Q: What chemical problem does this site on Tai4, a type VI secretion system amidase immunity protein from Neisseria, pose for a binder?

A: It mixes aromatic rings with glutamines and charged side chains, spread over helices and a glycine-containing loop. A binder has to cover the greasy parts while finding partners for any polar groups it shuts away from water. All the structures here are computed, and every effect on binding is a judgment drawn from a predicted interface, with nothing measured.

Q: The target sequence is: MKQMLSIFLLLAIYILPAHAQQDSLLERRKLLQNWGFSHCLYHFGEGKWLKEDVGAASGVYFQAGGHQAPAYQAIKKFINNAMINSKETDSQNNKLIFYKCLKIYNSNEYKRMIKKMDKYS

The starting design, a 74-residue minibinder, is: MKKLKELLRKFERSPKIGANTRRRLREALKKYETAVENGEDTSETKDELEVVIESLPGGAITKEQAEEALALLD

Predicted structure:
Amino acid sequence: MKQMLSIFLLLAIYILPAHAQQDSLLERRKLLQNWGFSHCLYHFGEGKWLKEDVGAASGVYFQAGGHQAPAYQAIKKFINNAMINSKETDSQNNKLIFYKCLKIYNSNEYKRMIKKMDKYS
Amino acid sequence: MKKLKELLRKFERSPKIGANTRRRLREALKKYETAVENGEDTSETKDELEVVIESLPGGAITKEQAEEALALLD
Repeated sequence: MKQMLSIFLLLAIYILPAHAQQDSLLERRKLLQNWGFSHCLYHFGEGKWLKEDVGAASGVYFQAGGHQAPAYQAIKKFINNAMINSKETDSQNNKLIFYKCLKIYNSNEYKRMIKKMDKYS
Repeated sequence: MKKLKELLRKFERSPKIGANTRRRLREALKKYETAVENGEDTSETKDELEVVIESLPGGAITKEQAEEALALLD
């Protein structure tokens, strides 16, 4: 009985600090990930109102973020390359910028790129 | 380079710039300056500095200030 309680307490001590570090890492990744979406809409989007709002949003995520500048440069390049290579239009030749930016945001390739940026965090 | 550095130093001194953002700006500028001084290719260091400058307007500087700095970088 006492032996099982000691083992549980030791596991809790080890697990609790690891959860706190994991939460901080996930938050930093989310901030970089959201910065990238804001950048995508800022760079490729049209309309003064939209560009002003997403430009401000990118500044919020950048200021709160935990990565060094090379991470933001790498994400910018990844998104720009993905957008330039995206040739989707609808039957009315709409550019579909919001759709494309969101598709990149949800992609496994982008999530892997975000994880690779941990080296700059 | 002289005018660019003077302008970016003003950004670094802004009371609204966070410590992490100030460090990012200082480091990106140093990398770019070093590449220019050594006659090295500047495409990567210029892009890095541009990203930092473009990301400042959300509270640290005005949009007009960022555009001025980007114009000096081109």

With substitutions always numbered on the binder, is R24Q predicted to move binding up, down or not at all?

A: Down. The substitution trades a positive charge on the binder's second helix for a shorter, neutral amide. Neither the starting design nor this candidate has a reliable placement on the target, so contacts cannot explain the drop. The start remains the best design so far.

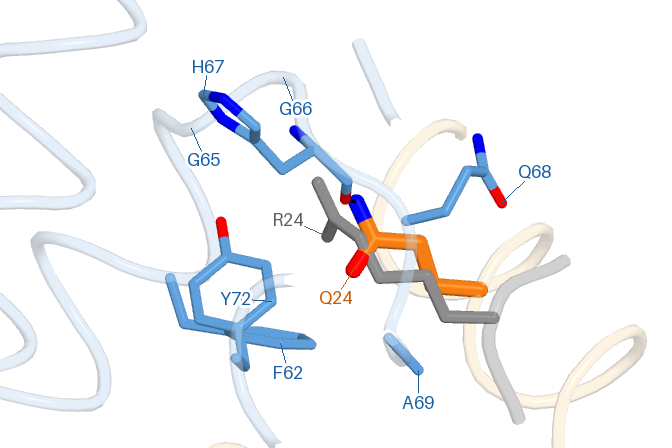
R24Q near target F62, Q68 and A69, with the old side chain gray, the new one orange and target residues blue. The close-ups each come from a single predicted structure, whose polar contacts are dashed; the text follows the consensus of the predictions, so the two can differ.

Q: Does E44N make the binder less effective in the prediction?

A: No, about equally effective. Asparagine shortens this side chain on the third helix and removes its negative charge. The binder's position is uncertain with either residue, and the substitution is not kept.

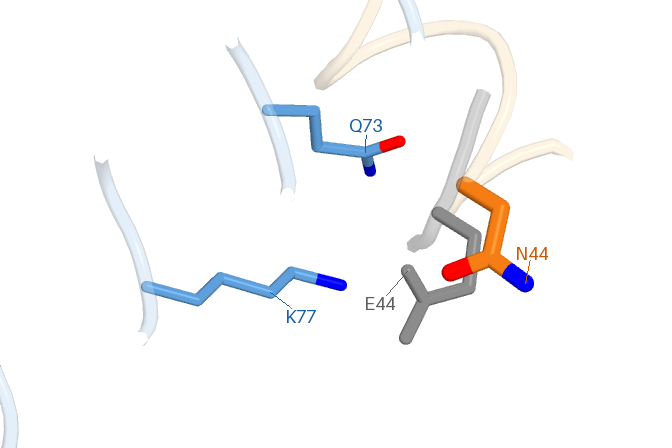
E44N with target Q73 and K77.

Q: What is the expected outcome of K31L?

A: Binding is likely comparable to that of the best design so far. Leucine suits a helix and replaces a charge on the second helix with hydrocarbon, but the binder still finds no definite way to dock. K31 stays.

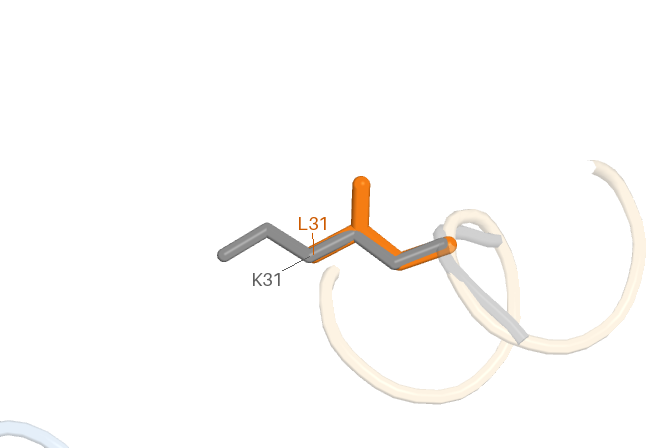
K31L, with the old binder laid onto the new pose and no target residue close enough to draw.

Q: Up, down or flat for S55P?

A: Flat, as modelled, and it is not kept. Proline removes both a hydroxyl and a backbone NH from the third helix. With no trustworthy complex before or after, this is weak evidence about what the position tolerates.

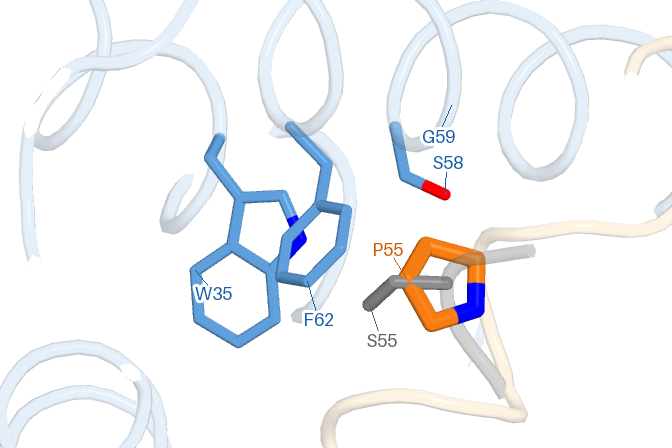
S55P with target W35, S58, G59 and F62.

Q: Is E48A expected to weaken binding?

A: Yes, so it is set aside. Alanine favors helices, but it cuts this side chain on the third helix back to a methyl group. The lost reach or polarity could matter, though neither version docks clearly enough to tell.

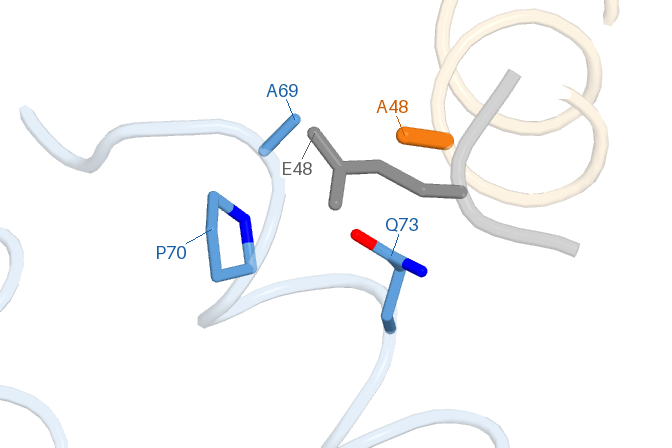
E48A with target A69, P70 and Q73.

Q: How should E54M compare with the best design so far?

A: Binding is likely impaired. A flexible, nonpolar side chain replaces an acid on the third helix. The complex remains unresolved, leaving no particular contact to blame, and E54 is retained.

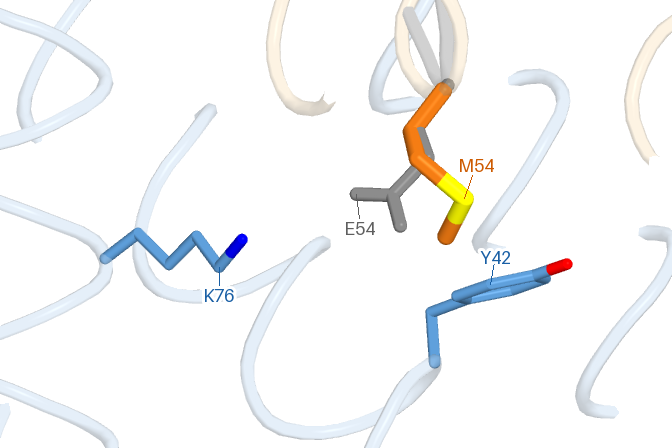
E54M with target Y42 and K76.

Q: Which way does T21H move predicted binding?

A: Down. Histidine puts a bulkier ring in place of a small hydroxyl-bearing side chain early in the second helix. There is no dependable docking in which to look for a clash, and the candidate is dropped.

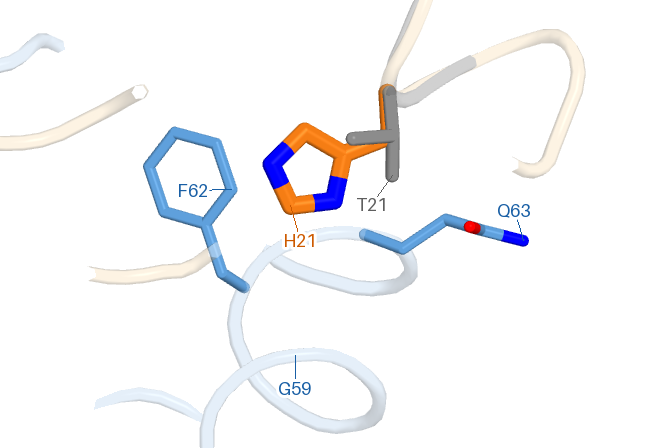
T21H near target G59, F62 and Q63, with the old binder laid onto the new pose.

Q: Does K16L leave the binder less effective?

A: Yes, according to the prediction. The loop before the second helix loses a charge and gains a greasy side chain. Both placements are too uncertain to supply a reason, and the lysine stays.

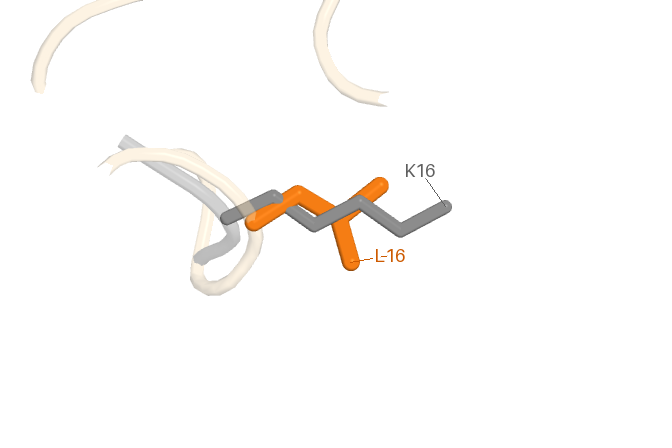
K16L, with no target residue close enough to draw.

Q: What outcome is expected for E48S?

A: Likely weaker binding. Serine is polar, yet it fares worse than glutamate, as alanine does. Both replacements are short, which hints that length matters here, although there are no reliable contacts to confirm it. The starting design still stands.

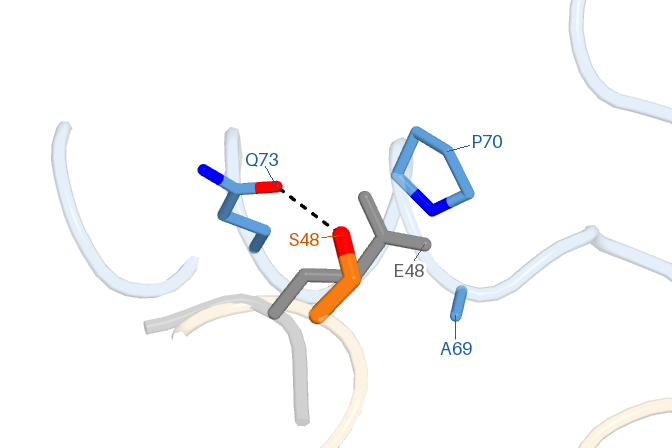
E48S with target A69, P70 and Q73.

Q: Does predicted binding rise, fall or hold with D47W?

A: It falls. The largest aromatic side chain replaces a small acid on the third helix, and the binder still has no settled position. The cause is unclear, and D47 remains.

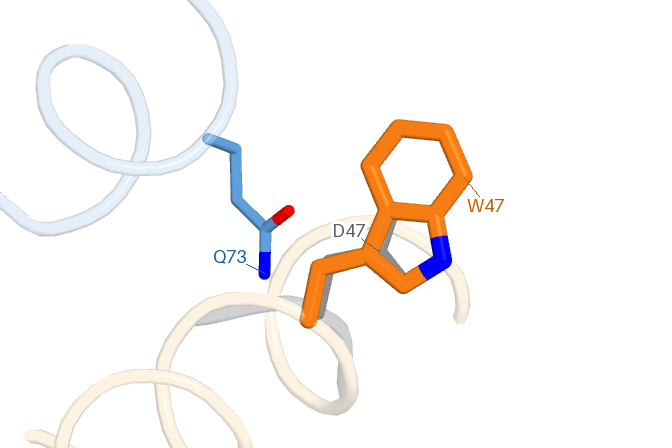
D47W near target Q73, with the old binder laid onto the new pose.

Q: Is T21G predicted to hurt binding?

A: Yes, and it is discarded. Glycine removes the side chain and tends to loosen a helix. Since both enlarging and removing the side chain do worse, threonine's size or hydroxyl may be useful, but these uncertain complexes cannot show how.

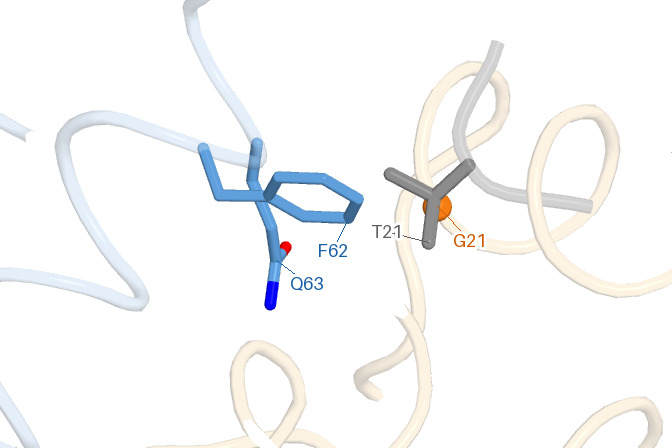
T21G with target F62 and Q63.

Q: What is expected of R24V against the best design so far?

A: Likely improved binding. With arginine there is no reliable complex, whereas with valine a defined one appears, and V24 rests against target F62, Q68 and A69. A compact hydrophobic group plausibly fits beside the phenylalanine ring better than a long, polar one. That would also explain why glutamine, which removes the charge too, does not help. R24V is carried forward.

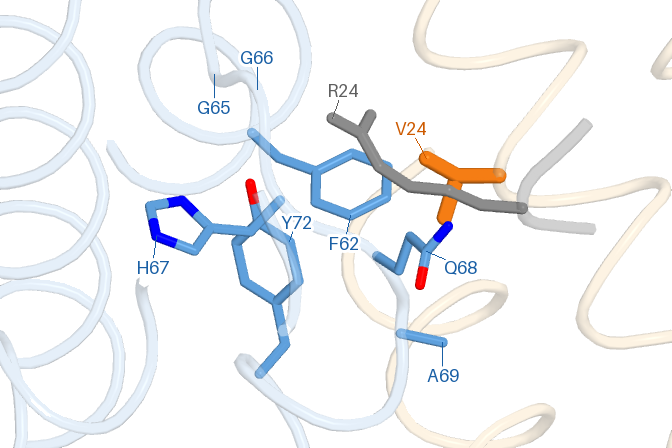
R24V with target F62, Q68, A69 and their neighbors.

Q: Up, down or flat with K16P added?

A: Down, in the prediction. Lysine and proline each only graze target Q63, so the losses lie elsewhere. The backbone of binder G18 gives up its hydrogen bond to target Q63, and binder V24 parts from target A69. Proline may reshape the loop and shift the helix that follows, although that would not account for leucine's earlier result. K16 is kept.

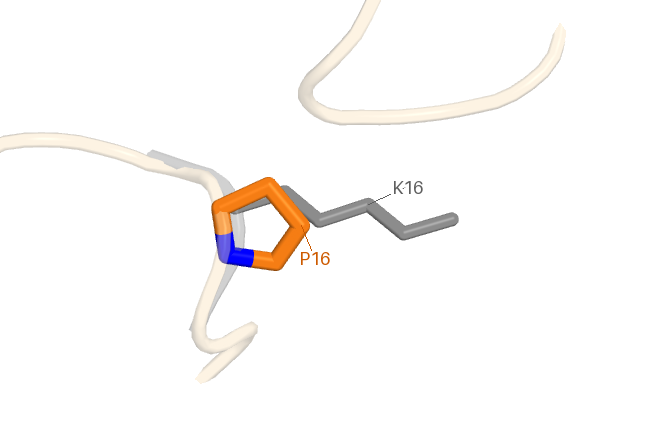
K16P, with no target residue near enough to be shown.

Q: Does E48Q make the modelled binder less effective?

A: No, more effective. Glutamate lies against target A69, P70 and Q73, and glutamine keeps those contacts while adding a hydrogen bond to that Q73. Binder E44 also gains a hydrogen bond to target Q73 and a salt bridge with target K77, and the backbone of binder K16 bonds to target Q63.

The likely advantage is that an amide can both donate and accept hydrogen bonds, and costs less than a charge to withdraw from water. Glutamine also preserves the length that alanine and serine lack, though those were tested without V24. E48Q joins R24V in the best design so far.

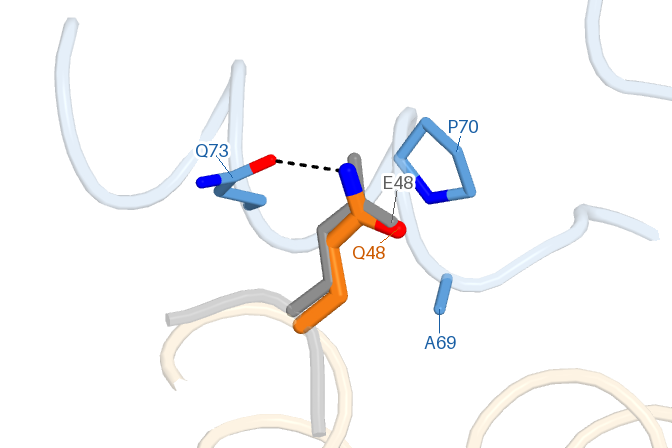
E48Q with target A69, P70 and Q73.

Q: What is the expected outcome of V51I?

A: Binding is likely improved. On the third helix, valine touches target W35, Y72 and Q73. Isoleucine keeps these and also reaches target K76, so its extra carbon probably fills the space beside the aromatic rings more fully.

The hydrogen bonding shifts as well. The backbones of binder S55 and L56 now bond to target Q63, while those of binder K16 and G18 let go of it. Binder E44 adds a backbone bond to target Q73, and binder T21 loses contact with target F62. The binder seems to lean more on its third helix, and V51I is carried forward.

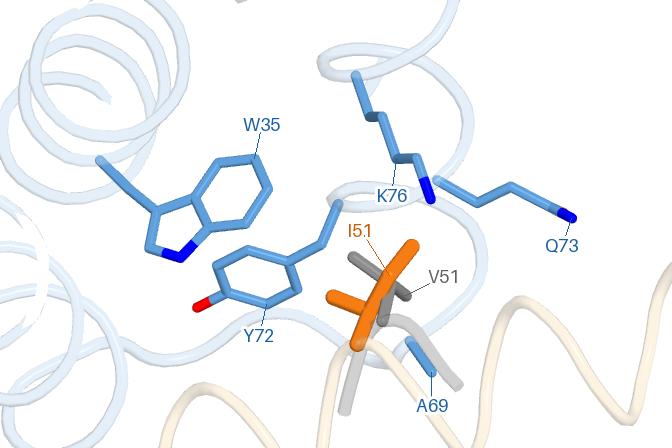
V51I with target W35, A69, Y72, Q73 and K76.

Q: Which way is G18A predicted to take binding?

A: Down. This loop glycine has no lasting contact with the target, while alanine presses against target Q63. Binder N20 and T21 also pick up contacts with target G66 and F62, respectively. However, the backbones of binder S55, L56 and P57 all lose their hydrogen bonds to target Q63. The added methyl may crowd that glutamine away from its partners, a cost the new packing apparently cannot repay. G18 stays.

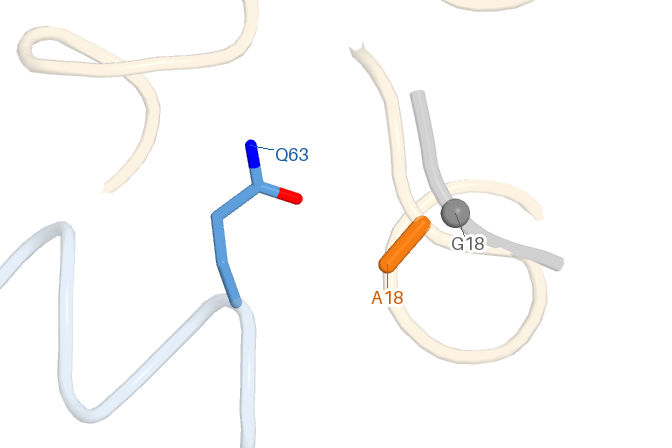
G18A with target Q63.

Q: Is S55T expected to make the binder less effective?

A: Yes, much less. Serine hydrogen bonds to target W35, sits against target F62 and bonds through its backbone to target Q63. Threonine keeps the W35 and F62 contacts and adds bonds to target S58, including its backbone. Binder T21 and L56 gain contact with target F62, and T21 gains a hydrogen bond to target Q63.

Yet the backbone bonds to target Q63 from binder positions 55, 56, 57 and 60 all vanish. The branched side chain probably distorts or displaces the end of the helix that cradles this glutamine. Proline's neutral result comes from a design with no defined interface to lose, so it does not argue against this. Serine is retained.

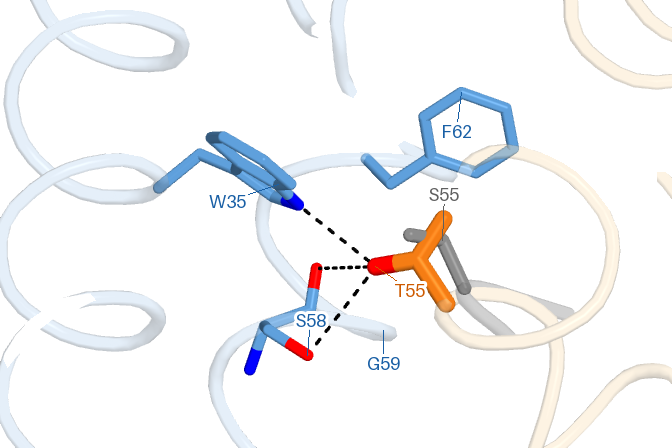
S55T with target W35, S58, G59 and F62.

Q: How is E27N expected to compare with the best design so far?

A: Binding is likely comparable. Glutamate, on the second helix, only brushes target Q68, whereas asparagine forms a hydrogen bond with it. A bond at the rim may do little more than replace one made with water. The substitution is not kept.

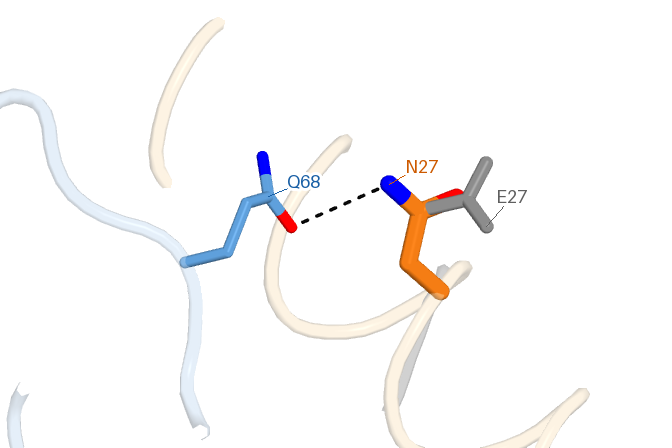
E27N with target Q68.

Q: Which design is best overall?

A: The one carrying R24V+E48Q+V51I. Its predicted binding is far better than that of the start, and its interface is modelled with confidence.

Its sequence is: MKKLKELLRKFERSPKIGANTRRVLREALKKYETAVENGEDTSETKDQLEIVIESLPGGAITKEQAEEALALLD

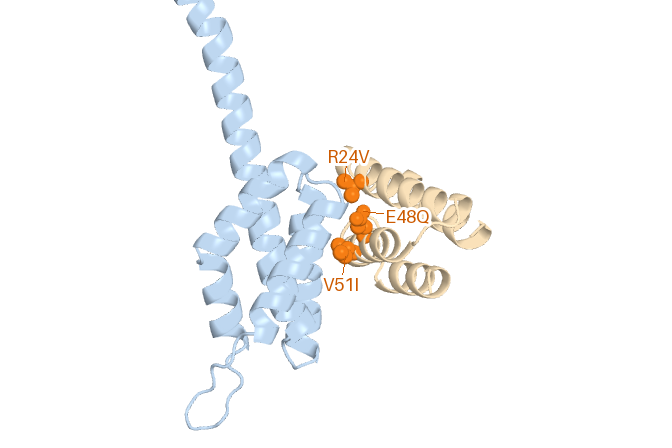
The whole final complex, with the target pale blue, the binder pale orange and the side chains that differ from the start as orange spheres.

Q: What does this target want from a binder?

A: The predictions favor hydrophobic side chains of modest size against its aromatic rings. Binder V24 and V52 cover target F62, and binder I51 lies against target W35, Y72, Q73 and K76. They also favor a long, neutral amide at binder position 48, resting on target A69 and P70 and bonding to target Q73. Beside it, binder E44 and D47 bond to the same glutamine and form salt bridges with target K77 and K76, respectively.

Target Q63 appears to need backbone partners, supplied by binder S55, L56, P57 and A60. That arrangement does best with a small serine at 55, which also bonds to target W35, and with glycine at 18. Binder N20 and T21 add hydrogen bonds to the backbone of target G65 and Q63, respectively.

The predictions argue against long polar residues at binder position 24 and leucine or proline at 16. More tentatively, since those complexes are unresolved, they disfavor short side chains at 48 and the replacements tried at 21, 47 and 54. The clearest warning is against extra bulk at 18 or 55, where new contacts come at the expense of the backbone's hold on target Q63.